# A nanobody interface on a bacterial toxin

The nanobody (VHH) covers a mostly helical surface of a bacterial toxin, along with an adjoining strand and loop. Aromatic and aliphatic side chains lie among acidic ones across this face.

Toxin sequence: MQSMWSSVPSNTYTLAPLAEIDLEEIWFYTFQTWSFAQADNYFRDLLATFEALGAGDRTGRDVDVRPGYLKCPVGSHMVYFRERKDCIEIIRVLHQWQDISQNL

Starting nanobody sequence: QVQLVESGGALVQPGGSLRLSCAASGFTFEYSSMRWYRQAPGKEREWVAGILVLGLNTKYEDSVKGRFTISRDDARNTVYLQMNSLKPEDTAVYYCAKLARNSDGSPLAYWGQGTQVTVSS

Computed backbone of the complex, before any changes:
């Protein structure tokens, strides 16, 4: 390539504080309930989904009760996010049975 | 009881390098995400870098990408921040942090005492 593409690449996504905690708890729960391998695989699926959403390779659906928020299912969870200028912000990763009006 | 102890801050010249360490105890370190923050004089504390469980992902604030590297040693319960190509604007107290959830679901952070990094000629 003619030029070295930037050594400071932009993030495809960022994690809000609660989303980071959600991910930590999901990993631990999956590890305790199933196995390390299943926790690792599921976690990687979540991260890959965040990358795909940020890159525009996947799209979310509107969250009816929260204008400006989008959602995308992954396994037993729903990823809630917002679009930003250069990336997406992952707001929460909630189990599909959780009440989003209380958690979002 | 969660304890975080940062070390490695020093006075360095522009272009220099430093490696910060944060020794952690009081929680299951290998199952936790960790963050570095910094606070320059007269400014708000700002996020610098984060590392997820087992190092499965790392993220950086734009102004430090390509210069700083966050890493972890789960056997030693330690998170590191390797800082290269230091600039005067990197002068700050650096803190490591562990996020947690209050009983009501709200987020909280545990902080260390911080370590001073000063970049000046």
């Amino acid at each position: 390539m003619q030029s070295m593409w930037s050594s400071v690449p932009s993030n495809t996504y960022t994690l809000a504080p609660l989303a980071e905690i959600d991910l930590e708890e999901i990993w631990f729960y999956t590890f305790q309930t199933w196995s390390f391998a299943q926790a690792d695989n599921y976690f990687r699926d979540l991260l890959a989904t965040f990358e795909a959403l940020g890159a525009g390779d996947r799209t979310g659906r509107d969250v009816d009760v929260r204008p400006g928020y989008l959602k995308c299912p992954v396994g037993s969870h729903m990823v809630y996010f917002r679009e930003r200028k250069d990336c997406i912000e992952i707001i929460r990763v909630l189990h599909q049975w959780q009440d989003i009006s209380q958690n979002l | 009881q969660v304890q975080l102890v940062e070390s490695g801050g020093a006075l360095v010249q522009p272009g220099g390098s430093l490696r910060l360490s944060c020794a952690a105890s009081g929680f299951t370190f290998e199952y936790s995400s960790m963050r570095w923050y910094r606070q320059a004089p007269g400014k708000e504390r700002e996020w610098v870098a984060g590392i997820l469980v087992l190092g499965l992902n790392t993220k950086y604030e734009d102004s430090v990408k390509g210069r700083f590297t966050i890493s972890r040693d789960d056997a030693r319960n330690t998170v590191y921040l390797q800082m290269n190509s230091l600039k005067p604007e990197d002068t700050a107290v650096y803190y490591c942090a562990k996020l947690a959830r209050n009983s009501d679901g709200s987020p909280l952070a545990y902080w260390g005492q911080g370590t001073q990094v000063t970049v000046s000629s």

Numbering is sequential along each chain and follows no antibody scheme. Initially, the binder's CDR2 loop covers toxin Leu15, Trp27, Phe43 and Leu47, CDR1 reaches Trp27 and Phe28, and CDR3 meets the acidic Asp22, Glu24 and Glu25.

All structures and outcomes here come from computed predictions of the interface, with no affinity measured. Each round compares one binder mutation with the current lead, which at first is the starting design.

## The edge of CDR3

Round 1, Gly105Pro, is predicted to be damaging. Glycine only grazes toxin Leu18, yet the proline variant cannot be placed reliably on the target. So slight a contact does not explain the result, though proline may restrict a backbone shape that the loop needs. Glycine stays.

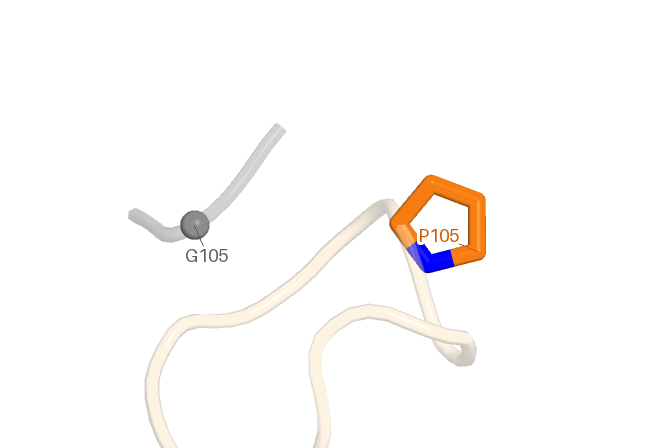
Gly105Pro is overlaid on the earlier pose, with the old residue gray and the new one orange; toxin residues, blue in the close-ups, are too distant to appear here. In every panel, a dashed line is a polar contact in that particular model; only those that persist from model to model count as bonds in the text.

## CDR2 on the hydrophobic patch and neighboring strand

In round 2, Val53Leu is predicted to bind far better, and the variant becomes the current lead. Valine rests against toxin Glu24 and Trp27, whereas leucine contacts Trp27 and Phe43. Its extra length probably lets it span these aromatic rings and bury more nonpolar surface.

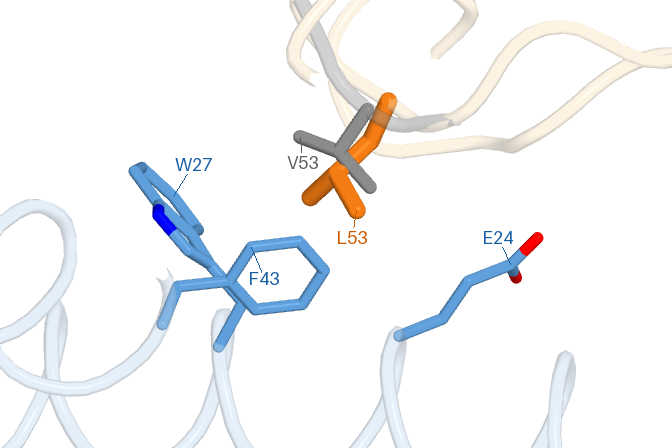
Val53Leu is shown with toxin Glu24, Trp27 and Phe43.

Leu56Val, in round 3, is computed to be strongly unfavorable and is dropped. Both side chains touch toxin Phe43, but with valine, binder Leu54 loses toxin Phe36, and binder Lys65 loses toxin Val8 and its hydrogen bond to Asn11. The shorter, β-branched residue may alter how the nanobody sits.

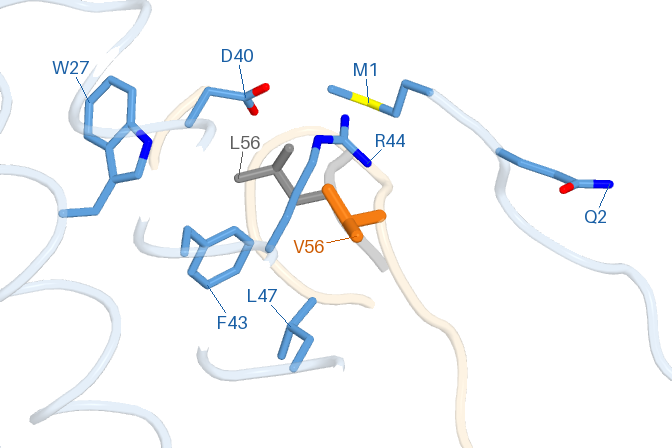
Leu56Val appears among toxin residues including Trp27, Asp40, Phe43 and Arg44.

Round 4 introduces Asn57Asp, which is expected to help and is carried forward. Like asparagine, aspartate hydrogen-bonds to Tyr13 on the toxin strand, but it also puts a negative charge near toxin Glu51. That would ordinarily be a cost, so the contacts leave the gain unexplained.

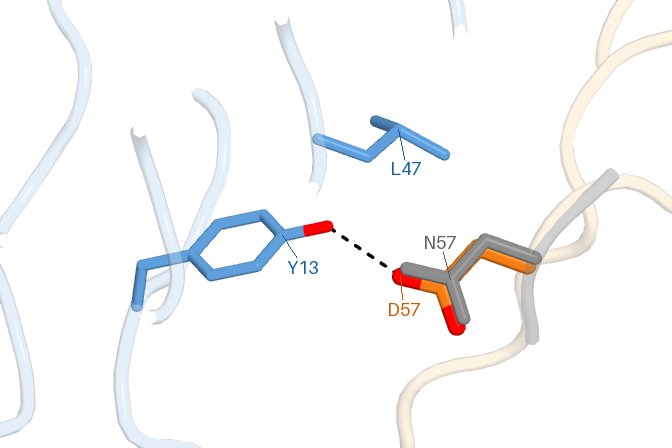
Asn57Asp is shown beside toxin Tyr13 and Leu47.

In round 5, Leu52Lys is predicted to be severely damaging. Leucine nestles among toxin Leu15, Phe43 and Leu47, while the lysine variant has no dependable modelled placement. Burying a charge in this nonpolar cluster is the likely penalty, and the current lead stands.

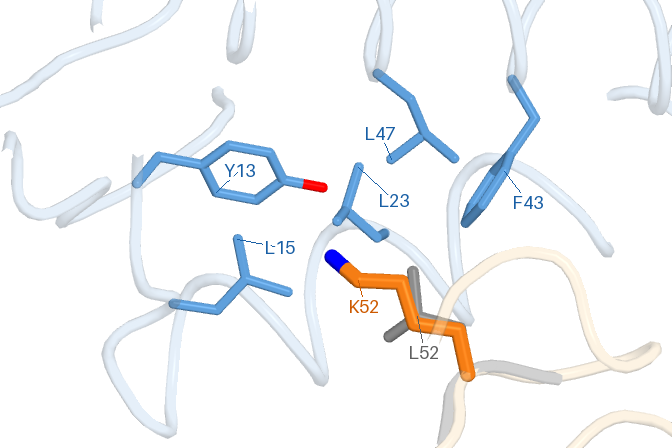
Leu52Lys is overlaid on the earlier pose near toxin Leu15, Phe43 and Leu47.

Leu52Gln, in round 6, is expected to hurt greatly and is set aside. Leucine's packing gives way to glancing contacts with toxin Leu15, Glu20 and Phe43, and binder Arg35 no longer packs against Glu20. Even an uncharged polar group seems poorly matched to this site.

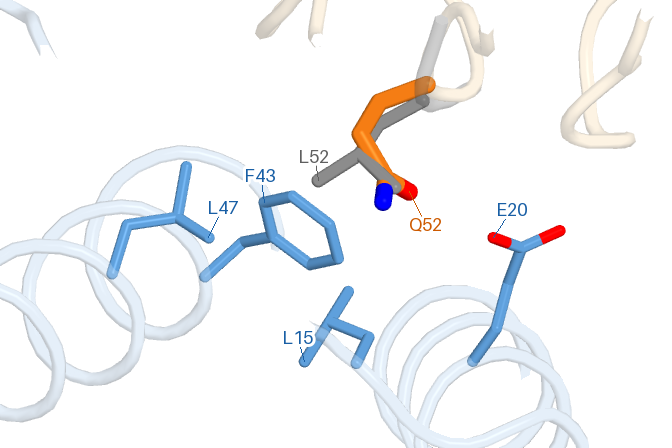
Leu52Gln is drawn with toxin Leu15, Glu20, Phe43 and Leu47.

With Asp57Glu in round 7, the nanobody is predicted to bind worse, so aspartate remains. Glutamate keeps the hydrogen bond to toxin Tyr13 and adds packing against it, still near the like-charged Glu51. Binder Lys65, however, loses contact with toxin Ser10, suggesting that the longer side chain may disturb the neighboring fit.

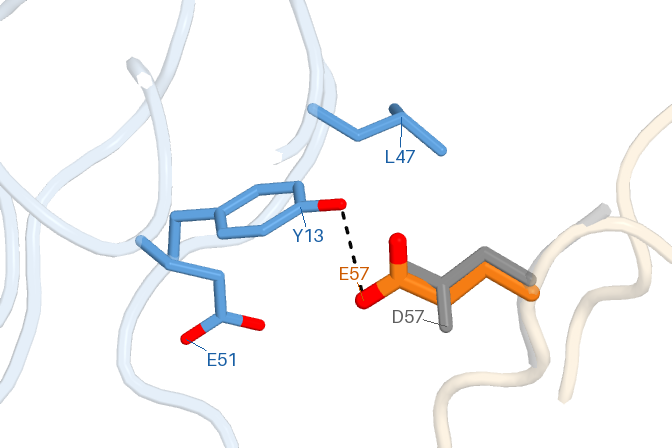
Asp57Glu appears with toxin Tyr13, Leu47 and Glu51.

## Charged CDR3 contacts and CDR2 position 52

Round 8, Lys98Ser, is computed to be highly unfavorable and is not kept. Lysine forms a salt bridge with toxin Glu24, and with serine the binding arrangement becomes uncertain. The small neutral residue may deprive CDR3 of structural support or of positive charge facing the acidic helix.

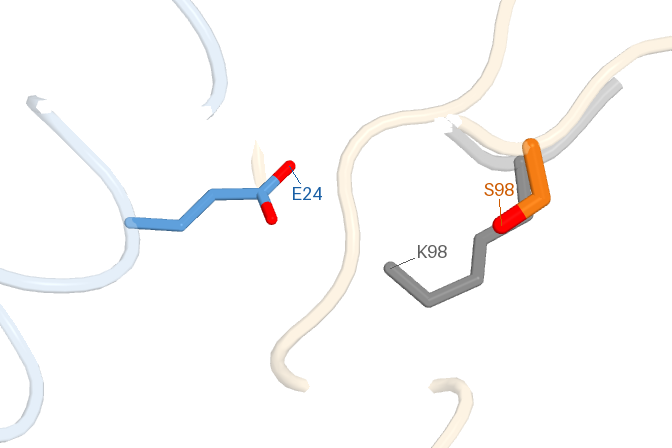
Lys98Ser is shown with toxin Glu24.

In round 9, Leu52Met is predicted to bind much worse, and leucine stays. Methionine retains toxin Leu15 and Phe43 but trades Leu47 for Leu23. Hydrophobicity alone thus appears insufficient, and leucine's branched shape may fit better than a flexible, unbranched chain.

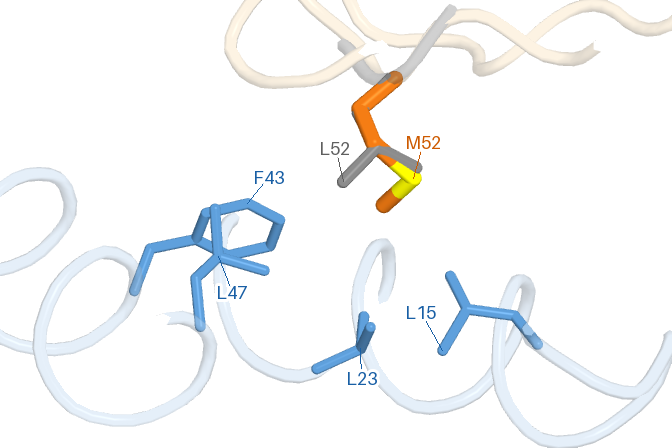
Leu52Met is drawn among toxin Leu15, Leu23, Phe43 and Leu47.

Arg101His, in round 10, is expected to hurt badly and is rejected. Arginine lies against toxin Ile21 and forms salt bridges to Asp22 and Glu25, despite the nearby toxin Arg92. Histidine keeps Ile21 but offers only a hydrogen bond to Glu25, and binder Lys98 loses its bridge to toxin Glu24. Shorter and mostly neutral, histidine probably complements these acids poorly.

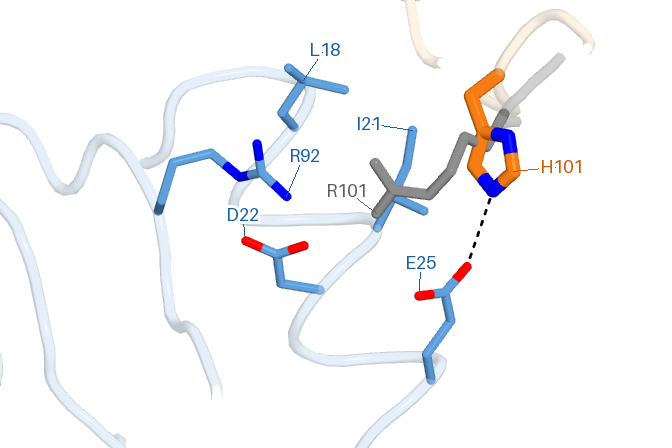
Arg101His appears with toxin Ile21, Asp22, Glu25 and Arg92.

Round 11 tests Arg101Trp, which is predicted to be very damaging. Arginine's salt bridges are unavailable to tryptophan, and no well-defined complex emerges. Aromatic bulk apparently cannot replace a long, positively charged side chain, and arginine is retained.

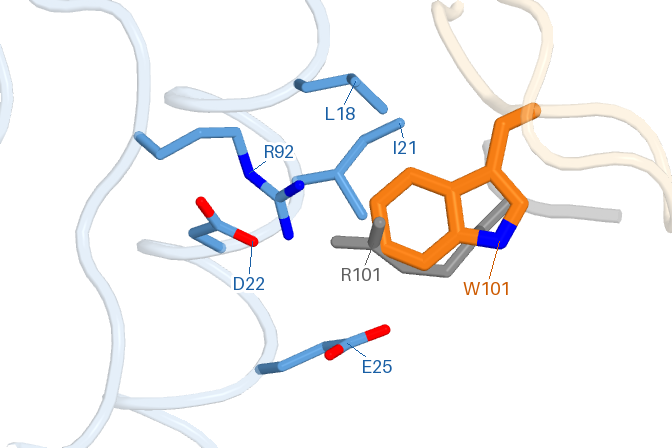
Arg101Trp is shown with toxin Ile21, Asp22, Glu25 and Arg92.

## CDR2 around toxin Trp27 and Phe43

In round 12, Leu56Tyr is predicted to be advantageous and joins the current lead. Leucine contacts only toxin Phe43, whereas tyrosine lies against Trp27, Asp40, Phe43 and Arg44 and hydrogen-bonds to Trp27 and Asp40. Elsewhere, binder Arg35 and Leu54 lose their packing against toxin Glu20 and Phe36, respectively, and binder Lys98 loses its salt bridge. A broad ring with a polar tip seems to suit this mixed surface well enough to outweigh those losses.

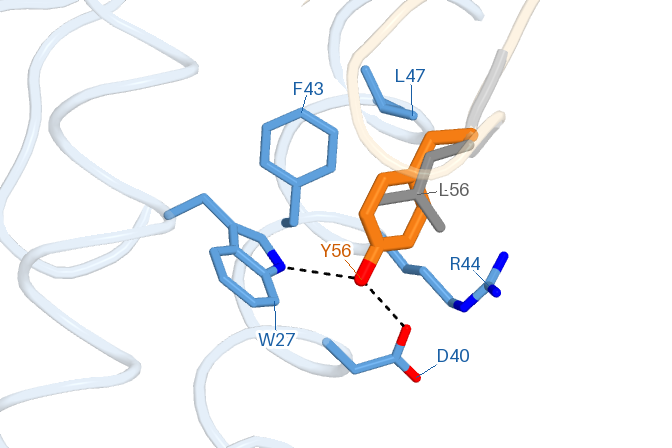
Leu56Tyr is drawn with toxin Trp27, Asp40, Phe43 and Arg44.

Leu53Asn, in round 13, is computed to be sharply unfavorable and is discarded. In the current lead, leucine touches toxin Glu24, Trp27 and Phe43, but the asparagine variant cannot be positioned with confidence. As the residues are similar in size, lost nonpolar packing is a plausible cause.

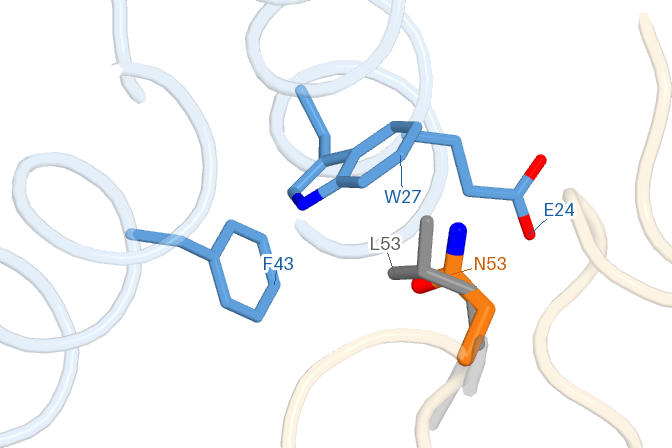
Leu53Asn is overlaid on the earlier pose beside toxin Glu24, Trp27 and Phe43.

With Tyr56Val in round 14, the design is predicted to bind far worse, so tyrosine stays. Valine keeps only toxin Phe43 and forfeits the hydrogen bonds, while binder Leu53 loses toxin Glu24. Binder Lys98 regains its salt bridge to Glu24, apparently too little to offset the loss of tyrosine's reach.

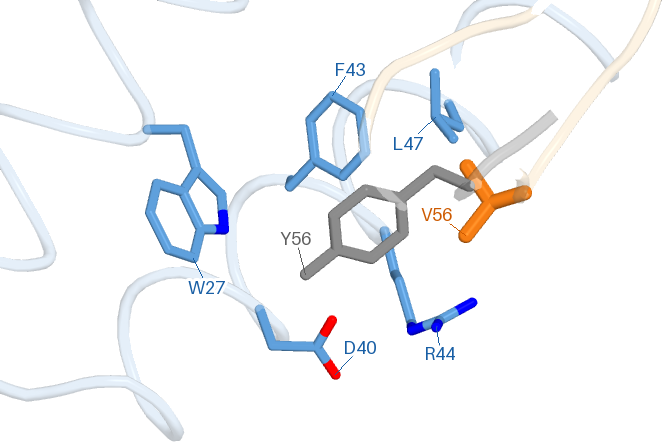
Tyr56Val appears with toxin Trp27, Asp40, Phe43 and Arg44.

Round 15, Leu54Trp, is predicted to be tolerated, with no clear gain, and the current lead is unchanged. Tryptophan preserves leucine's contact with toxin Trp27 and adds Phe36, while binder Arg35 again packs against toxin Glu20. The added contact seems to bring little net benefit.

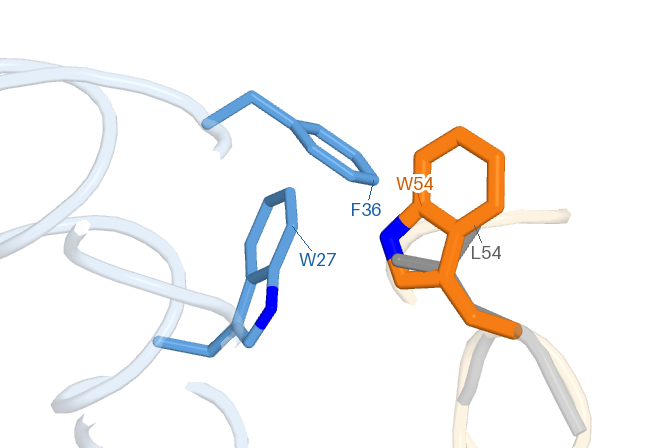
Leu54Trp is shown beside toxin Trp27 and Phe36.

## Contacts across the CDR loops

In round 16, Ala100Phe is computed to be about neutral and is not adopted. Either side chain merely brushes toxin Ile21, so the ring probably finds little to bury. Elsewhere, binder Arg35 and Pro107 gain packing against toxin Glu20 and Pro17, respectively, and the binder's Lys98 salt bridge returns, all without evident benefit.

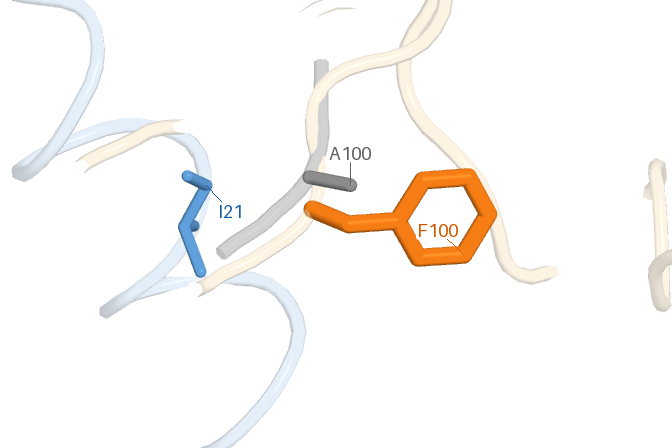
Ala100Phe is drawn with toxin Ile21.

Leu52Gly, in round 17, is expected to hurt severely and is dropped. Leucine here rests on toxin Phe43 and Leu47, while glycine makes no persistent contact. Toxin Glu51 also loses its salt bridge with binder Lys59 and is no longer close to binder Asp57. Removing the side chain probably leaves a gap and loosens CDR2.

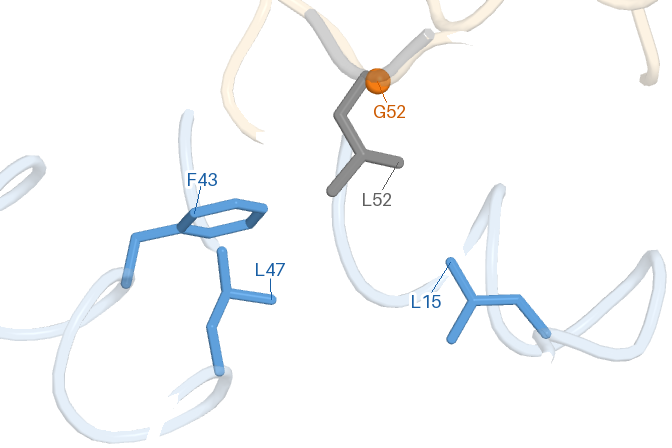
Leu52Gly appears with toxin Leu15, Phe43 and Leu47.

Round 18 brings Tyr31Phe, which is predicted to be tolerated with essentially no change. Both rings lie against toxin Trp27 and Phe28, suggesting that the hydroxyl contributes little at this CDR1 position. The current lead keeps tyrosine.

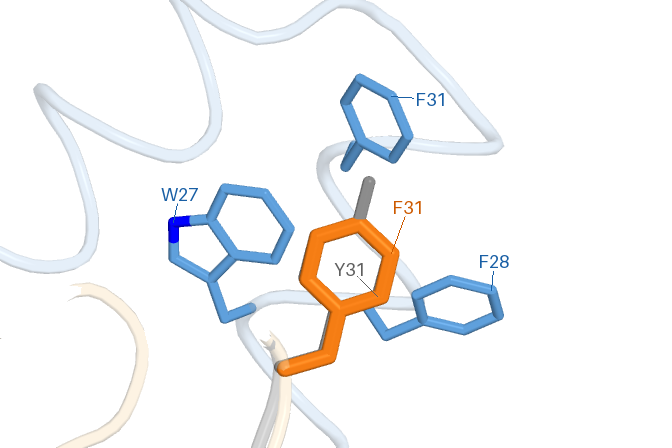
Tyr31Phe is shown with toxin Trp27, Phe28 and Phe31.

In round 19, Asp57Trp is computed to be unfavorable, and aspartate remains. Tryptophan keeps the hydrogen bond to toxin Tyr13, removes the like-charge pairing with Glu51 and adds packing against Tyr13, Leu15 and Leu47. These apparent gains do not account for the outcome, although the position may prefer a compact residue.

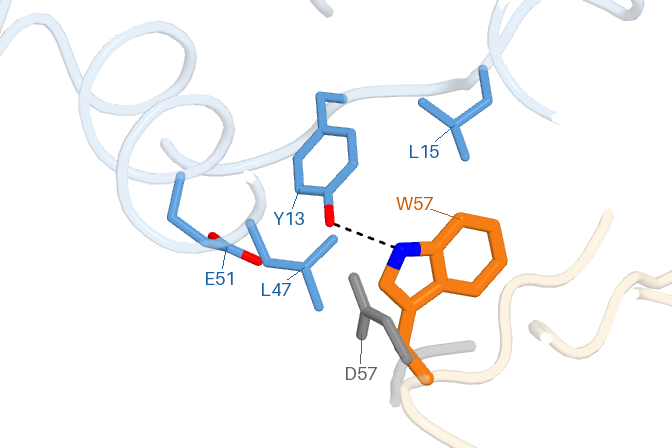
Asp57Trp is drawn with toxin Tyr13, Leu15, Leu47 and Glu51.

## The whole interface

The best design overall is the lead from round 12, carrying Val53Leu, Leu56Tyr and Asn57Asp. It is predicted to bind far better than the start, and its interface is modelled with confidence.

Final nanobody sequence: QVQLVESGGALVQPGGSLRLSCAASGFTFEYSSMRWYRQAPGKEREWVAGILLLGYDTKYEDSVKGRFTISRDDARNTVYLQMNSLKPEDTAVYYCAKLARNSDGSPLAYWGQGTQVTVSS

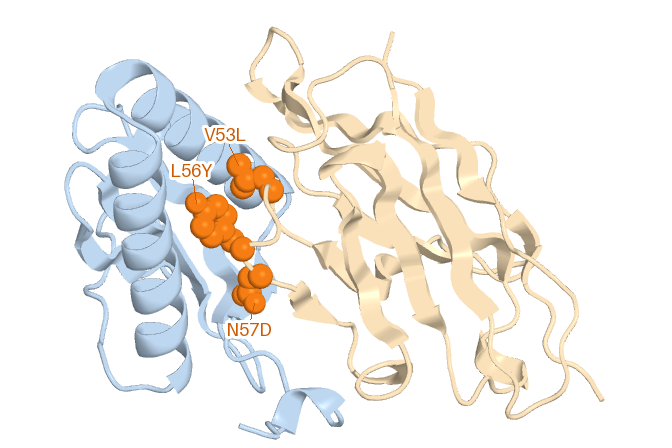
The final complex shows the toxin in pale blue and the nanobody in pale orange, with side chains that differ from the start as orange spheres.

The predictions favor a binder whose CDR2 closely fits the toxin's hydrophobic patch. This means leucine at 52 against toxin Phe43 and Leu47, leucine at 53 spanning Trp27 and Phe43, and tyrosine at 56 combining packing with hydrogen bonds to Trp27 and Asp40. At binder position 57, aspartate fares best of the residues tried, for unclear reasons.

Opposite the acidic helix, they favor the long, positively charged binder Arg101. Binder Lys98 is also preferred to serine, although its salt bridge is absent from the final model. Phenylalanine at binder position 31 or 100, or tryptophan at 54, is tolerated without advantage.

The predictions argue against glycine, methionine or polar residues at binder position 52, valine or asparagine at 53, valine at 56, longer side chains at 57, loss of positive charge at 98 or 101, and proline at 105.